# A nanobody against polyketide-8 synthase acyl carrier protein

The target is polyketide-8 synthase acyl carrier protein, from Actinomycetes.

Target sequence: MTTGHEDGGIDAGIRDEIRRIVADIVEVDVEEIGWNSHFWDELKADSLQGIEILSALERRFRITIEQSALAVMHDVQNTYEVVVAALAAARAGAR

Starting nanobody, numbered sequentially along the chain: QVQLQESGGGLVMTGGSLRLSCAVSGRISSILLVAWFRQAPGKEREFVSGMVLSLGITYSADSVKDRFTISRDKTKNTVYLQMNSLKPEDTAVYYCAALEKDGEFDGTDDSFFDYWGQGTQVTVSS

The two are predicted to dock like this:
Amino acid sequence: MTTGHEDGGIDAGIRDEIRRIVADIVEVDVEEIGWNSHFWDELKADSLQGIEILSALERRFRITIEQSALAVMHDVQNTYEVVVAALAAARAGAR
Amino acid sequence: QVQLQESGGGLVMTGGSLRLSCAVSGRISSILLVAWFRQAPGKEREFVSGMVLSLGITYSADSVKDRFTISRDKTKNTVYLQMNSLKPEDTAVYYCAALEKDGEFDGTDDSFFDYWGQGTQVTVSS
């Protein structure tokens, strides 16, 4: 495996990772996405893109997100809360 | 600041039920997530169930998801864990934990939860 390799995000928080995933899937500049920018009403994401965002988050963070959570995942802040809860569940017992 | 107080533990027969309570004092509005953990003697602490307070969504470990339900009473600032169909392997000390909204959670192995209760014992006998 080559080093340096990757230009991985440094210090990027989970919120910033979510912004980048959403920007890529919805095909907007990341600068258009604030913490409270509404994915459907402002960024014009459609239902397929919503499913793609959910799937990308599951892969990036190695978590499971119930599809019913899509109903509340309408901005970066709500999505962050969903992801954090899923991470806590997936990492059971870690200390 | 936030403080957590568990209650409702005790001795129960296999197949029985218990309801644990986590009373949250202080600024519950600063809390993103309340979760229950448990630790049996000689084992690692494990996640049981959690709730995102602002959104009402919940997560539960596969081993308990058909038997345990997390819920909340906003008027009492209390989060509950209803445990049904209890088994001897559910015997453990149960802890309530809370994560603040204003922290940044970056997915590393660092501490996840800012506040912990002192625990309540649940013993399920044959």

All structures, and all gains or losses in binding, are computed rather than measured.

## 1. L55I and E104T

Leu55 in the binder's CDR2 rests against target Val72 and Asn78, while Glu104 in CDR3 grazes target Arg15. As a result of L55I and E104T, predicted affinity falls.

Ile55 retains only Val72, Thr104 finds no stable partner, and binder Gly103 loses its backbone hydrogen bond to target Tyr80. Branching nearer the backbone may cost position 55 its reach, although either mutation could be responsible.

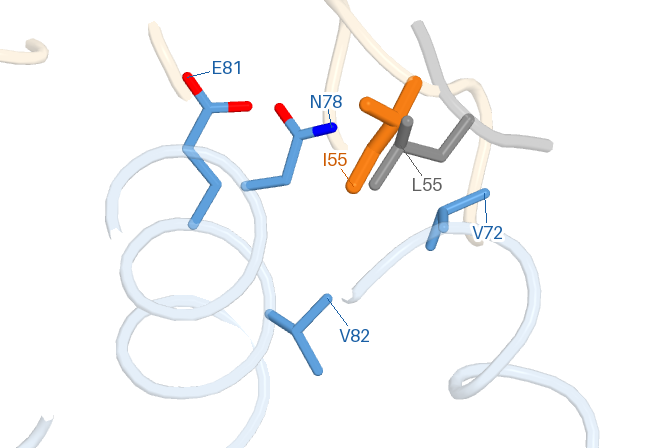
L55I near target Val72, Asn78, Glu81 and Val82, with the old side chain gray, the new one orange and target residues blue. In every panel, a dashed line is a polar contact in that particular model; the text goes by what most predictions agree on, which may be fewer bonds.

## 2. S54N and I57E

In CDR2, Ser54 hydrogen-bonds to target Glu81 and Ile57 lies against target Val82. Introduced together, S54N and I57E are a predicted setback for binding.

Asn54 merely brushes Glu81, and Glu57 shifts to target Ala69 and Val72. Both the missing hydrogen bond and a charge among nonpolar side chains are plausible costs, so the original residues stay.

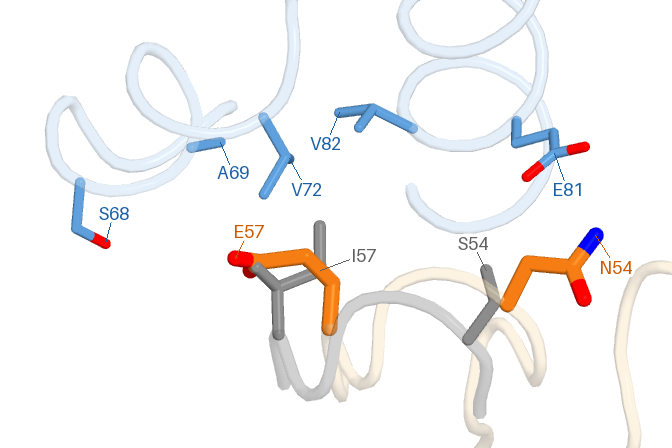
S54N and I57E near target Ala69, Val72, Glu81 and Val82.

## 3. V52L and F105Y

Val52 in CDR2 skims target Glu81 and Ala85. Phe105 in CDR3 nestles against target Ile14, Val84 and Leu87. The expected effect of V52L with F105Y on affinity is detrimental.

Leu52 presses on Glu81, Val82 and Ala85, while Tyr105 keeps only Leu87. Binder Ile57 moves from target Val82 to Val72, and the Gly103 hydrogen bond to target Tyr80 disappears. The larger leucine may gain its contacts by displacing its neighbors.

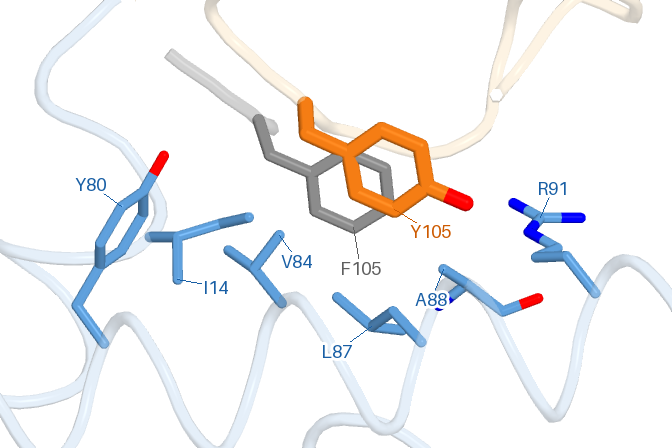
F105Y near target Ile14, Tyr80, Val84 and Leu87.

## 4. F105W and D110S

This variant enlarges Phe105, which contacts target Ile14, Val84 and Leu87, and removes the charge of CDR3 Asp110, which has no regular partner. Predicted engagement of the target wanes sharply.

No reliable complex emerges. Tryptophan may be too bulky, or Asp110 may support the loop's shape, but there are no contacts to test either idea.

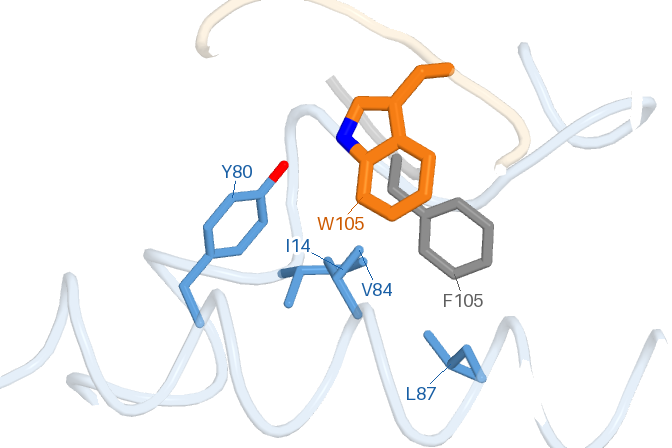
F105W near target Ile14, Tyr80, Val84 and Leu87.

## 5. T108E

Thr108 in CDR3 makes only glancing contact with target Arg91. For this binder, T108E is predicted to be binding-neutral.

Glu108 forms no lasting contact, despite its charge being complementary to arginine. The side chain probably faces solvent, and the parent is retained.

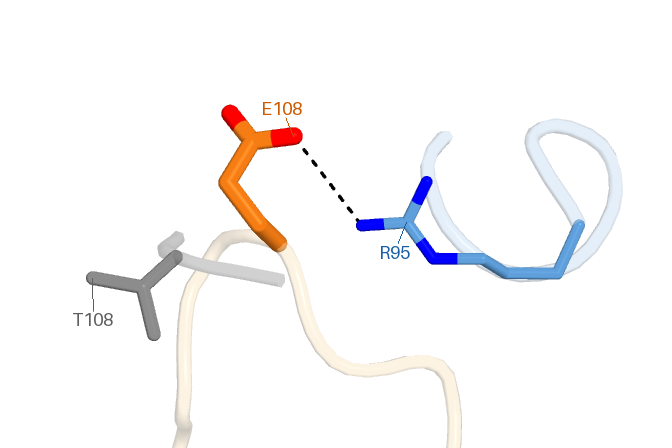
T108E near target Arg95, with the old binder laid onto the new pose.

## 6. F105Y

Here the sole change is a hydroxyl on Phe105, the ring that meets target Ile14, Val84 and Leu87. With F105Y, predicted affinity is essentially neither gained nor lost.

Tyr105 settles against target Ile10 instead, which may compensate for the contacts it leaves. The parent keeps phenylalanine. This result points toward V52L, or the combination, as the liability in variant 3.

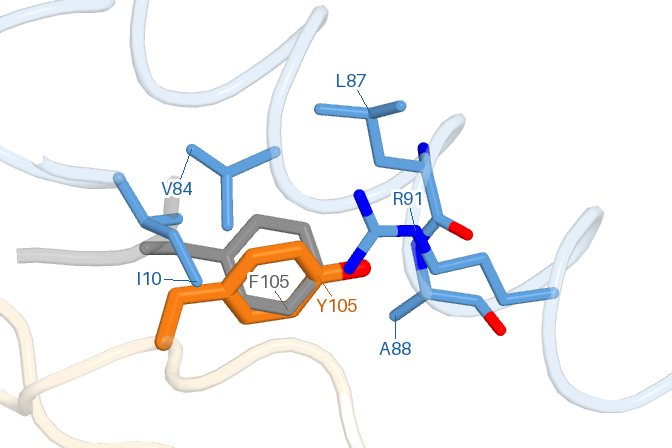
F105Y near target Ile10, Val84 and Leu87, with the old binder laid onto the new pose.

## 7. V52L and F112Y

Val52 lightly touches target Glu81 and Ala85, and CDR3 Phe112 leans on target Arg91. In this binder, V52L with F112Y is a modelled setback for binding.

Leu52 again fills out against Glu81, Val82 and Ala85, and binder Ile57 again leaves Val82, this time for target Ala69. Tyr112 has no steady partner, and binder Phe105 loses target Ile14. The repeated displacement suggests crowding by leucine, though V52L is not tested alone.

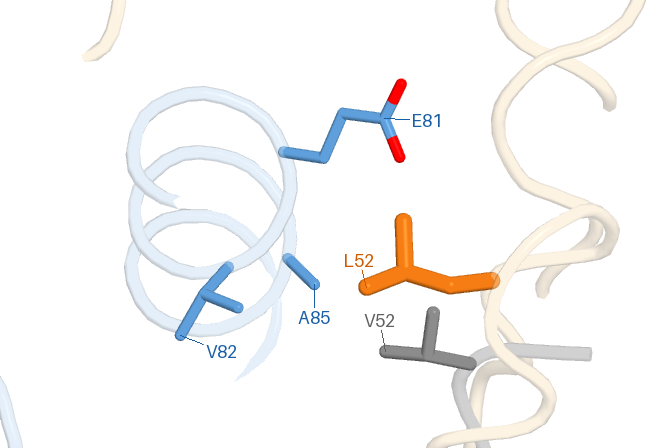
V52L near target Glu81, Val82 and Ala85.

## 8. E104V and F105W

These CDR3 neighbors differ in their roles: Glu104 grazes target Arg15, whereas Phe105 sits against target Ile14, Val84 and Leu87. The computed effect of E104V with F105W on affinity is unfavorable.

Val104 makes no persistent contact, and Trp105 holds only Leu87. The larger ring seems to fit less well, but losing the acid near Arg15 may also count.

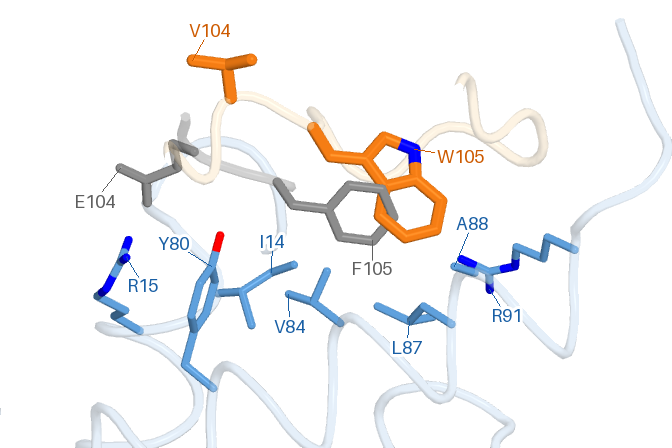
E104V and F105W near target Ile14, Arg15, Val84 and Leu87.

## 9. G107N and S111P

In CDR3, Gly107 just reaches target Leu87, and Ser111 has no stable contact. Engagement of the target by the G107N and S111P variant is predicted to intensify.

Pro111 lies against target Ala88 and Ala92, and Asn107 skims Leu87 and Arg91, although binder Phe105 loses target Ile14. Proline's compact nonpolar ring suits an alanine-rich surface, and both mutations may stiffen the loop. Their shares cannot be separated, and both enter the new parent.

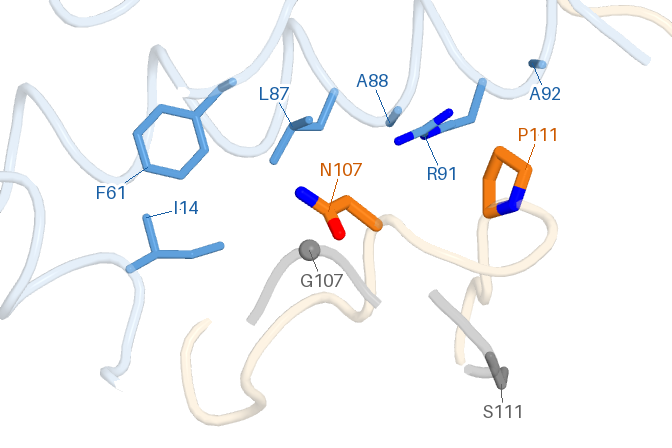
G107N and S111P near target Leu87, Ala88, Arg91 and Ala92.

## 10. L33R and F105M

Leu33 in CDR1 covers target Ala85, and Phe105 now contacts target Val84, Leu87, Ala88 and Arg91. L33R with F105M is predicted to hinder binding severely.

The variant has no dependable bound structure. A charge against a nonpolar helix face and the loss of an aromatic ring are both possible causes.

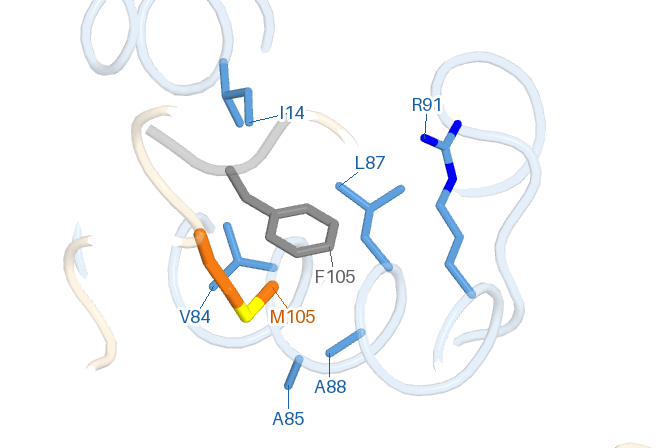
F105M near target Val84, Leu87, Ala88 and Arg91.

## 11. F105W and P111Y

Phe105 spans target Val84, Leu87, Ala88 and Arg91, while Pro111 rests on target Ala88 and Ala92. As a result of F105W and P111Y, computed affinity declines.

Trp105 contacts target Ile14 and Leu87, and Tyr111 only brushes Ala88, Arg91 and Ala92. Extra bulk apparently replaces a close fit with a loose one, and removing proline may also relax the loop. The parent stands.

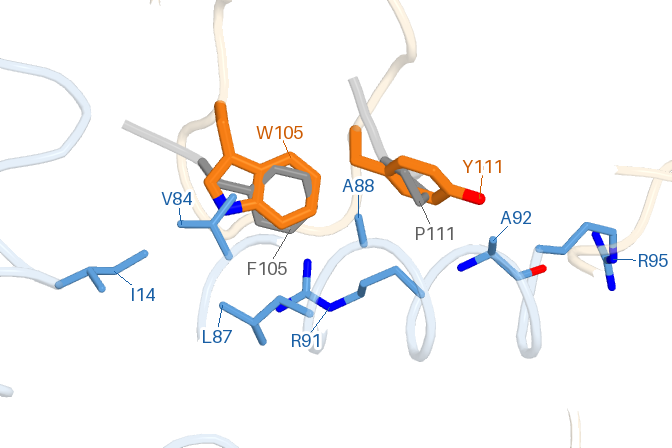
F105W and P111Y near target Ile14, Leu87, Ala88, Arg91 and Ala92.

## 12. L33R

Only Leu33, which lies on target Ala85, changes here. Introduced alone, L33R is a major predicted setback for binding.

Again no reliable complex forms, so this mutation suffices to account for variant 10. Target Glu81 is nearby, but the site probably cannot accommodate a long, charged side chain over the alanine.

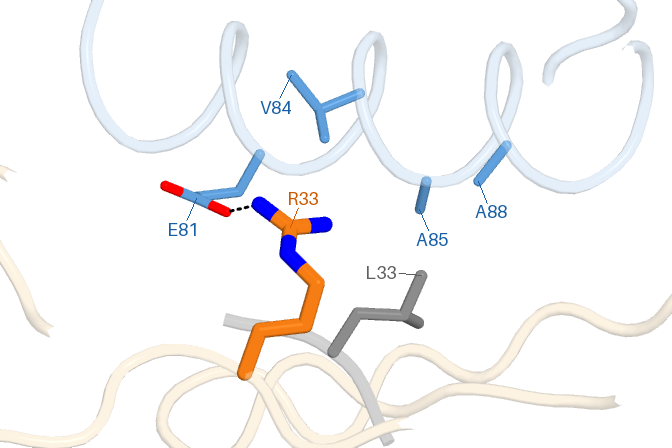
L33R near target Glu81, Val84, Ala85 and Ala88.

## 13. D110E and F113Y

Asp110 grazes the target's terminal Arg95, and Phe113, also in CDR3, rests on target Ala88. The predicted effect of D110E with F113Y on affinity is detrimental.

Glu110 lies against target Arg91 with no salt bridge evident, and Tyr113 keeps Ala88. These contacts do not explain the decline, and neither mutation is kept.

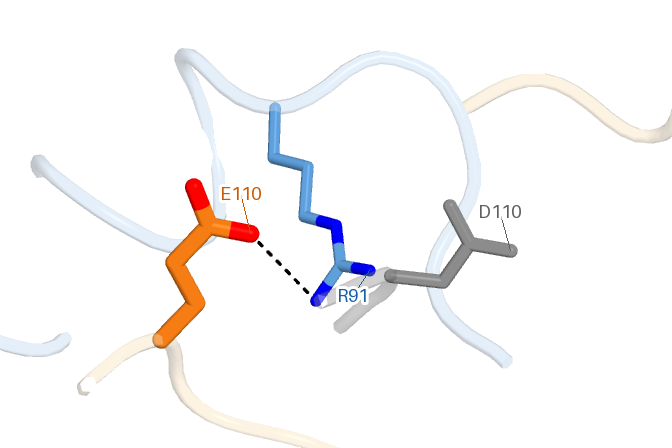
D110E near target Arg91, with the old binder laid onto the new pose.

## 14. F105M

Methionine alone replaces the Phe105 ring, which contacts target Val84, Leu87, Ala88 and Arg91. Modelled engagement of the target by the F105M variant wanes.

Met105 retains only Val84. Nonpolar character is apparently insufficient: a flexible chain covers less of this patch than a flat ring does.

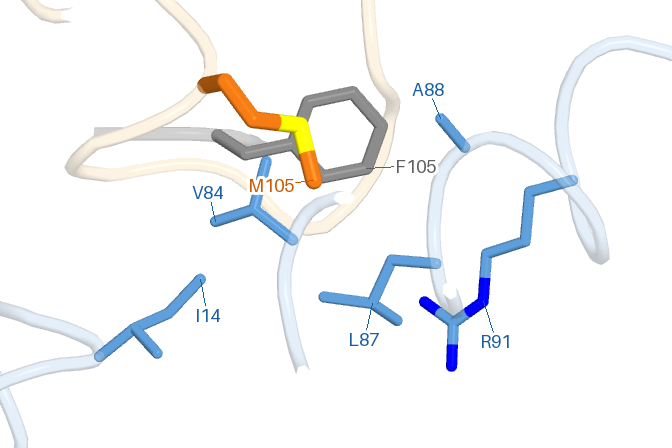
F105M near target Val84, Leu87, Ala88 and Arg91.

## 15. L32D and F105L

Leu32 in CDR1 lies against target Glu81 and Val84, and Phe105 covers the stretch from target Val84 to Arg91. For this binder, L32D with F105L is expected to hinder binding greatly.

No trustworthy pose results. Asp32 would replace nonpolar packing with a negative charge beside Glu81, and Leu105 lacks the ring. Either or both could explain the loss.

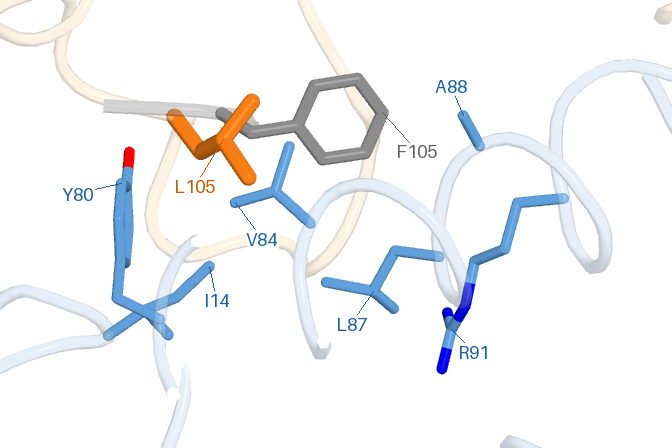
F105L near target Val84, Leu87, Ala88 and Arg91.

## 16. I57Y

Ile57 in CDR2 contacts target Val82. As a result of I57Y, predicted affinity rises, and the variant becomes the parent.

Tyr57 keeps Val82 and adds target Ala69 and Val72, whereas in variants 2, 3 and 7 this position reached those residues only while losing Val82. The ring's ability to span the whole patch likely explains the gain.

Nearby, binder Val52 settles onto target Glu81. Binder Tyr59 moves its hydrogen bond from the target backbone at Val82 to Ala85 and leaves Ala86, while framework Phe47 releases target Ala92.

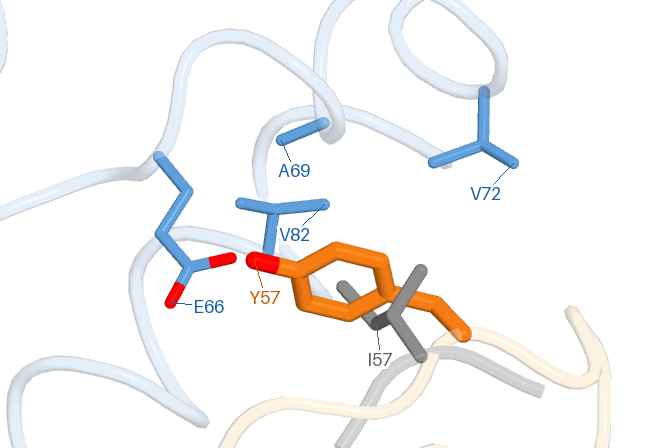
I57Y near target Glu66, Ala69, Val72 and Val82.

## 17. T108E and F113Y

Thr108 skims target Arg91, and Phe113 now rests on target Ala88 and Ala92. Introduced into this parent, T108E and F113Y are a predicted improvement for binding, and both are carried forward.

Glu108 has no steady partner, Tyr113 keeps only Ala88, and binder Tyr59 loses its hydrogen bond to target Ala85. However, binder Asp110 gains a salt bridge with target Arg91, suggesting an indirect benefit through the loop's position. Neither mutation accompanied a gain in earlier parents, so context or pairing seems to matter.

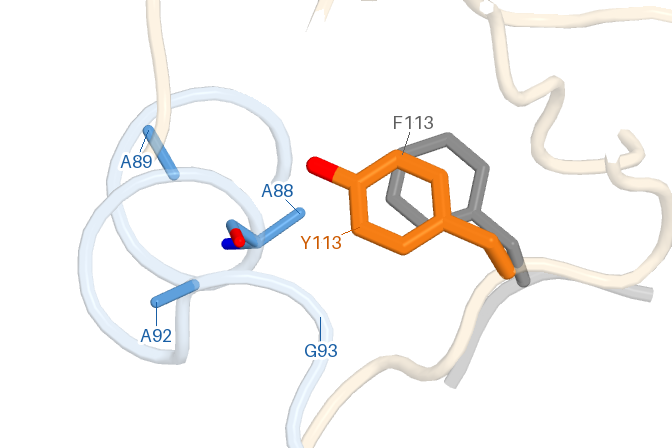
F113Y near target Ala88, Ala89, Ala92 and Gly93.

## 18. D109N and F112Y

Neither Asp109 nor Phe112 in CDR3 has a persistent target contact in this parent. From D109N with F112Y, no appreciable effect on affinity is expected.

Asn109 remains unengaged, and Tyr112 meets target Arg95. A contact with a probably mobile chain end may be worth little, and the parent is retained.

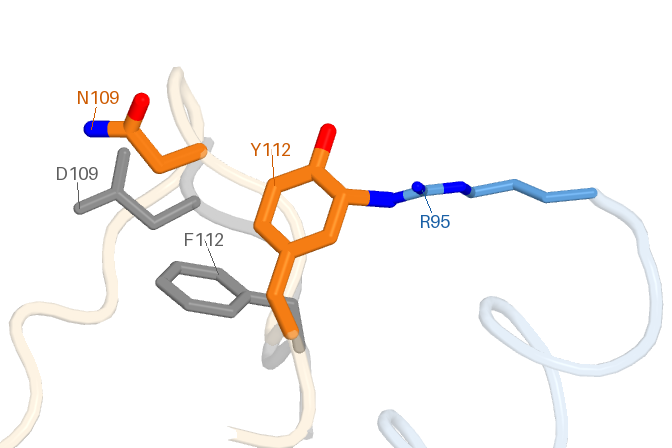
D109N and F112Y near target Arg95.

## What the target favors

The best design is variant 17, which carries I57Y, G107N, T108E, S111P and F113Y. Its modelled interface is confident, and it is predicted to bind far better than the starting nanobody.

Final sequence: QVQLQESGGGLVMTGGSLRLSCAVSGRISSILLVAWFRQAPGKEREFVSGMVLSLGYTYSADSVKDRFTISRDKTKNTVYLQMNSLKPEDTAVYYCAALEKDGEFDNEDDPFYDYWGQGTQVTVSS

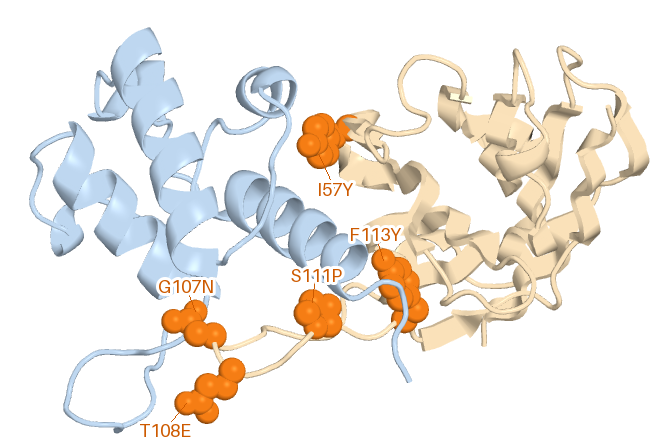
The final complex, with the target pale blue, the binder pale orange and side chains that differ from the start as orange spheres.

The predictions favor close, mostly nonpolar coverage of the target's helical face from Tyr80 to Ala92. In CDR1, they favor Leu32 on target Glu81 and Val84, and Leu33 on Ala85. In CDR2, they favor Leu55 against target Val72 and Asn78, Tyr57 across Ala69, Val72 and Val82, and Tyr59 on Ala85.

In CDR3, position 105 suits phenylalanine, finally seated against target Ile14, Tyr80 and Val84, with tyrosine tolerated in the starting design. Compact Pro111 and aromatic Tyr113 meet at target Ala88. Polar links complete the modelled fit: binder Ser54 to target Glu81, the Gly103 backbone to Tyr80, the framework Ser60 backbone to Glu66, and Asp110 to Arg91.

The predictions most clearly disfavor arginine at binder position 33 and methionine at 105. On the weaker evidence of paired mutations, they also discourage acids at 32 and 57, removing the acid at 104, and extra bulk at 52, 54, 105 or 111.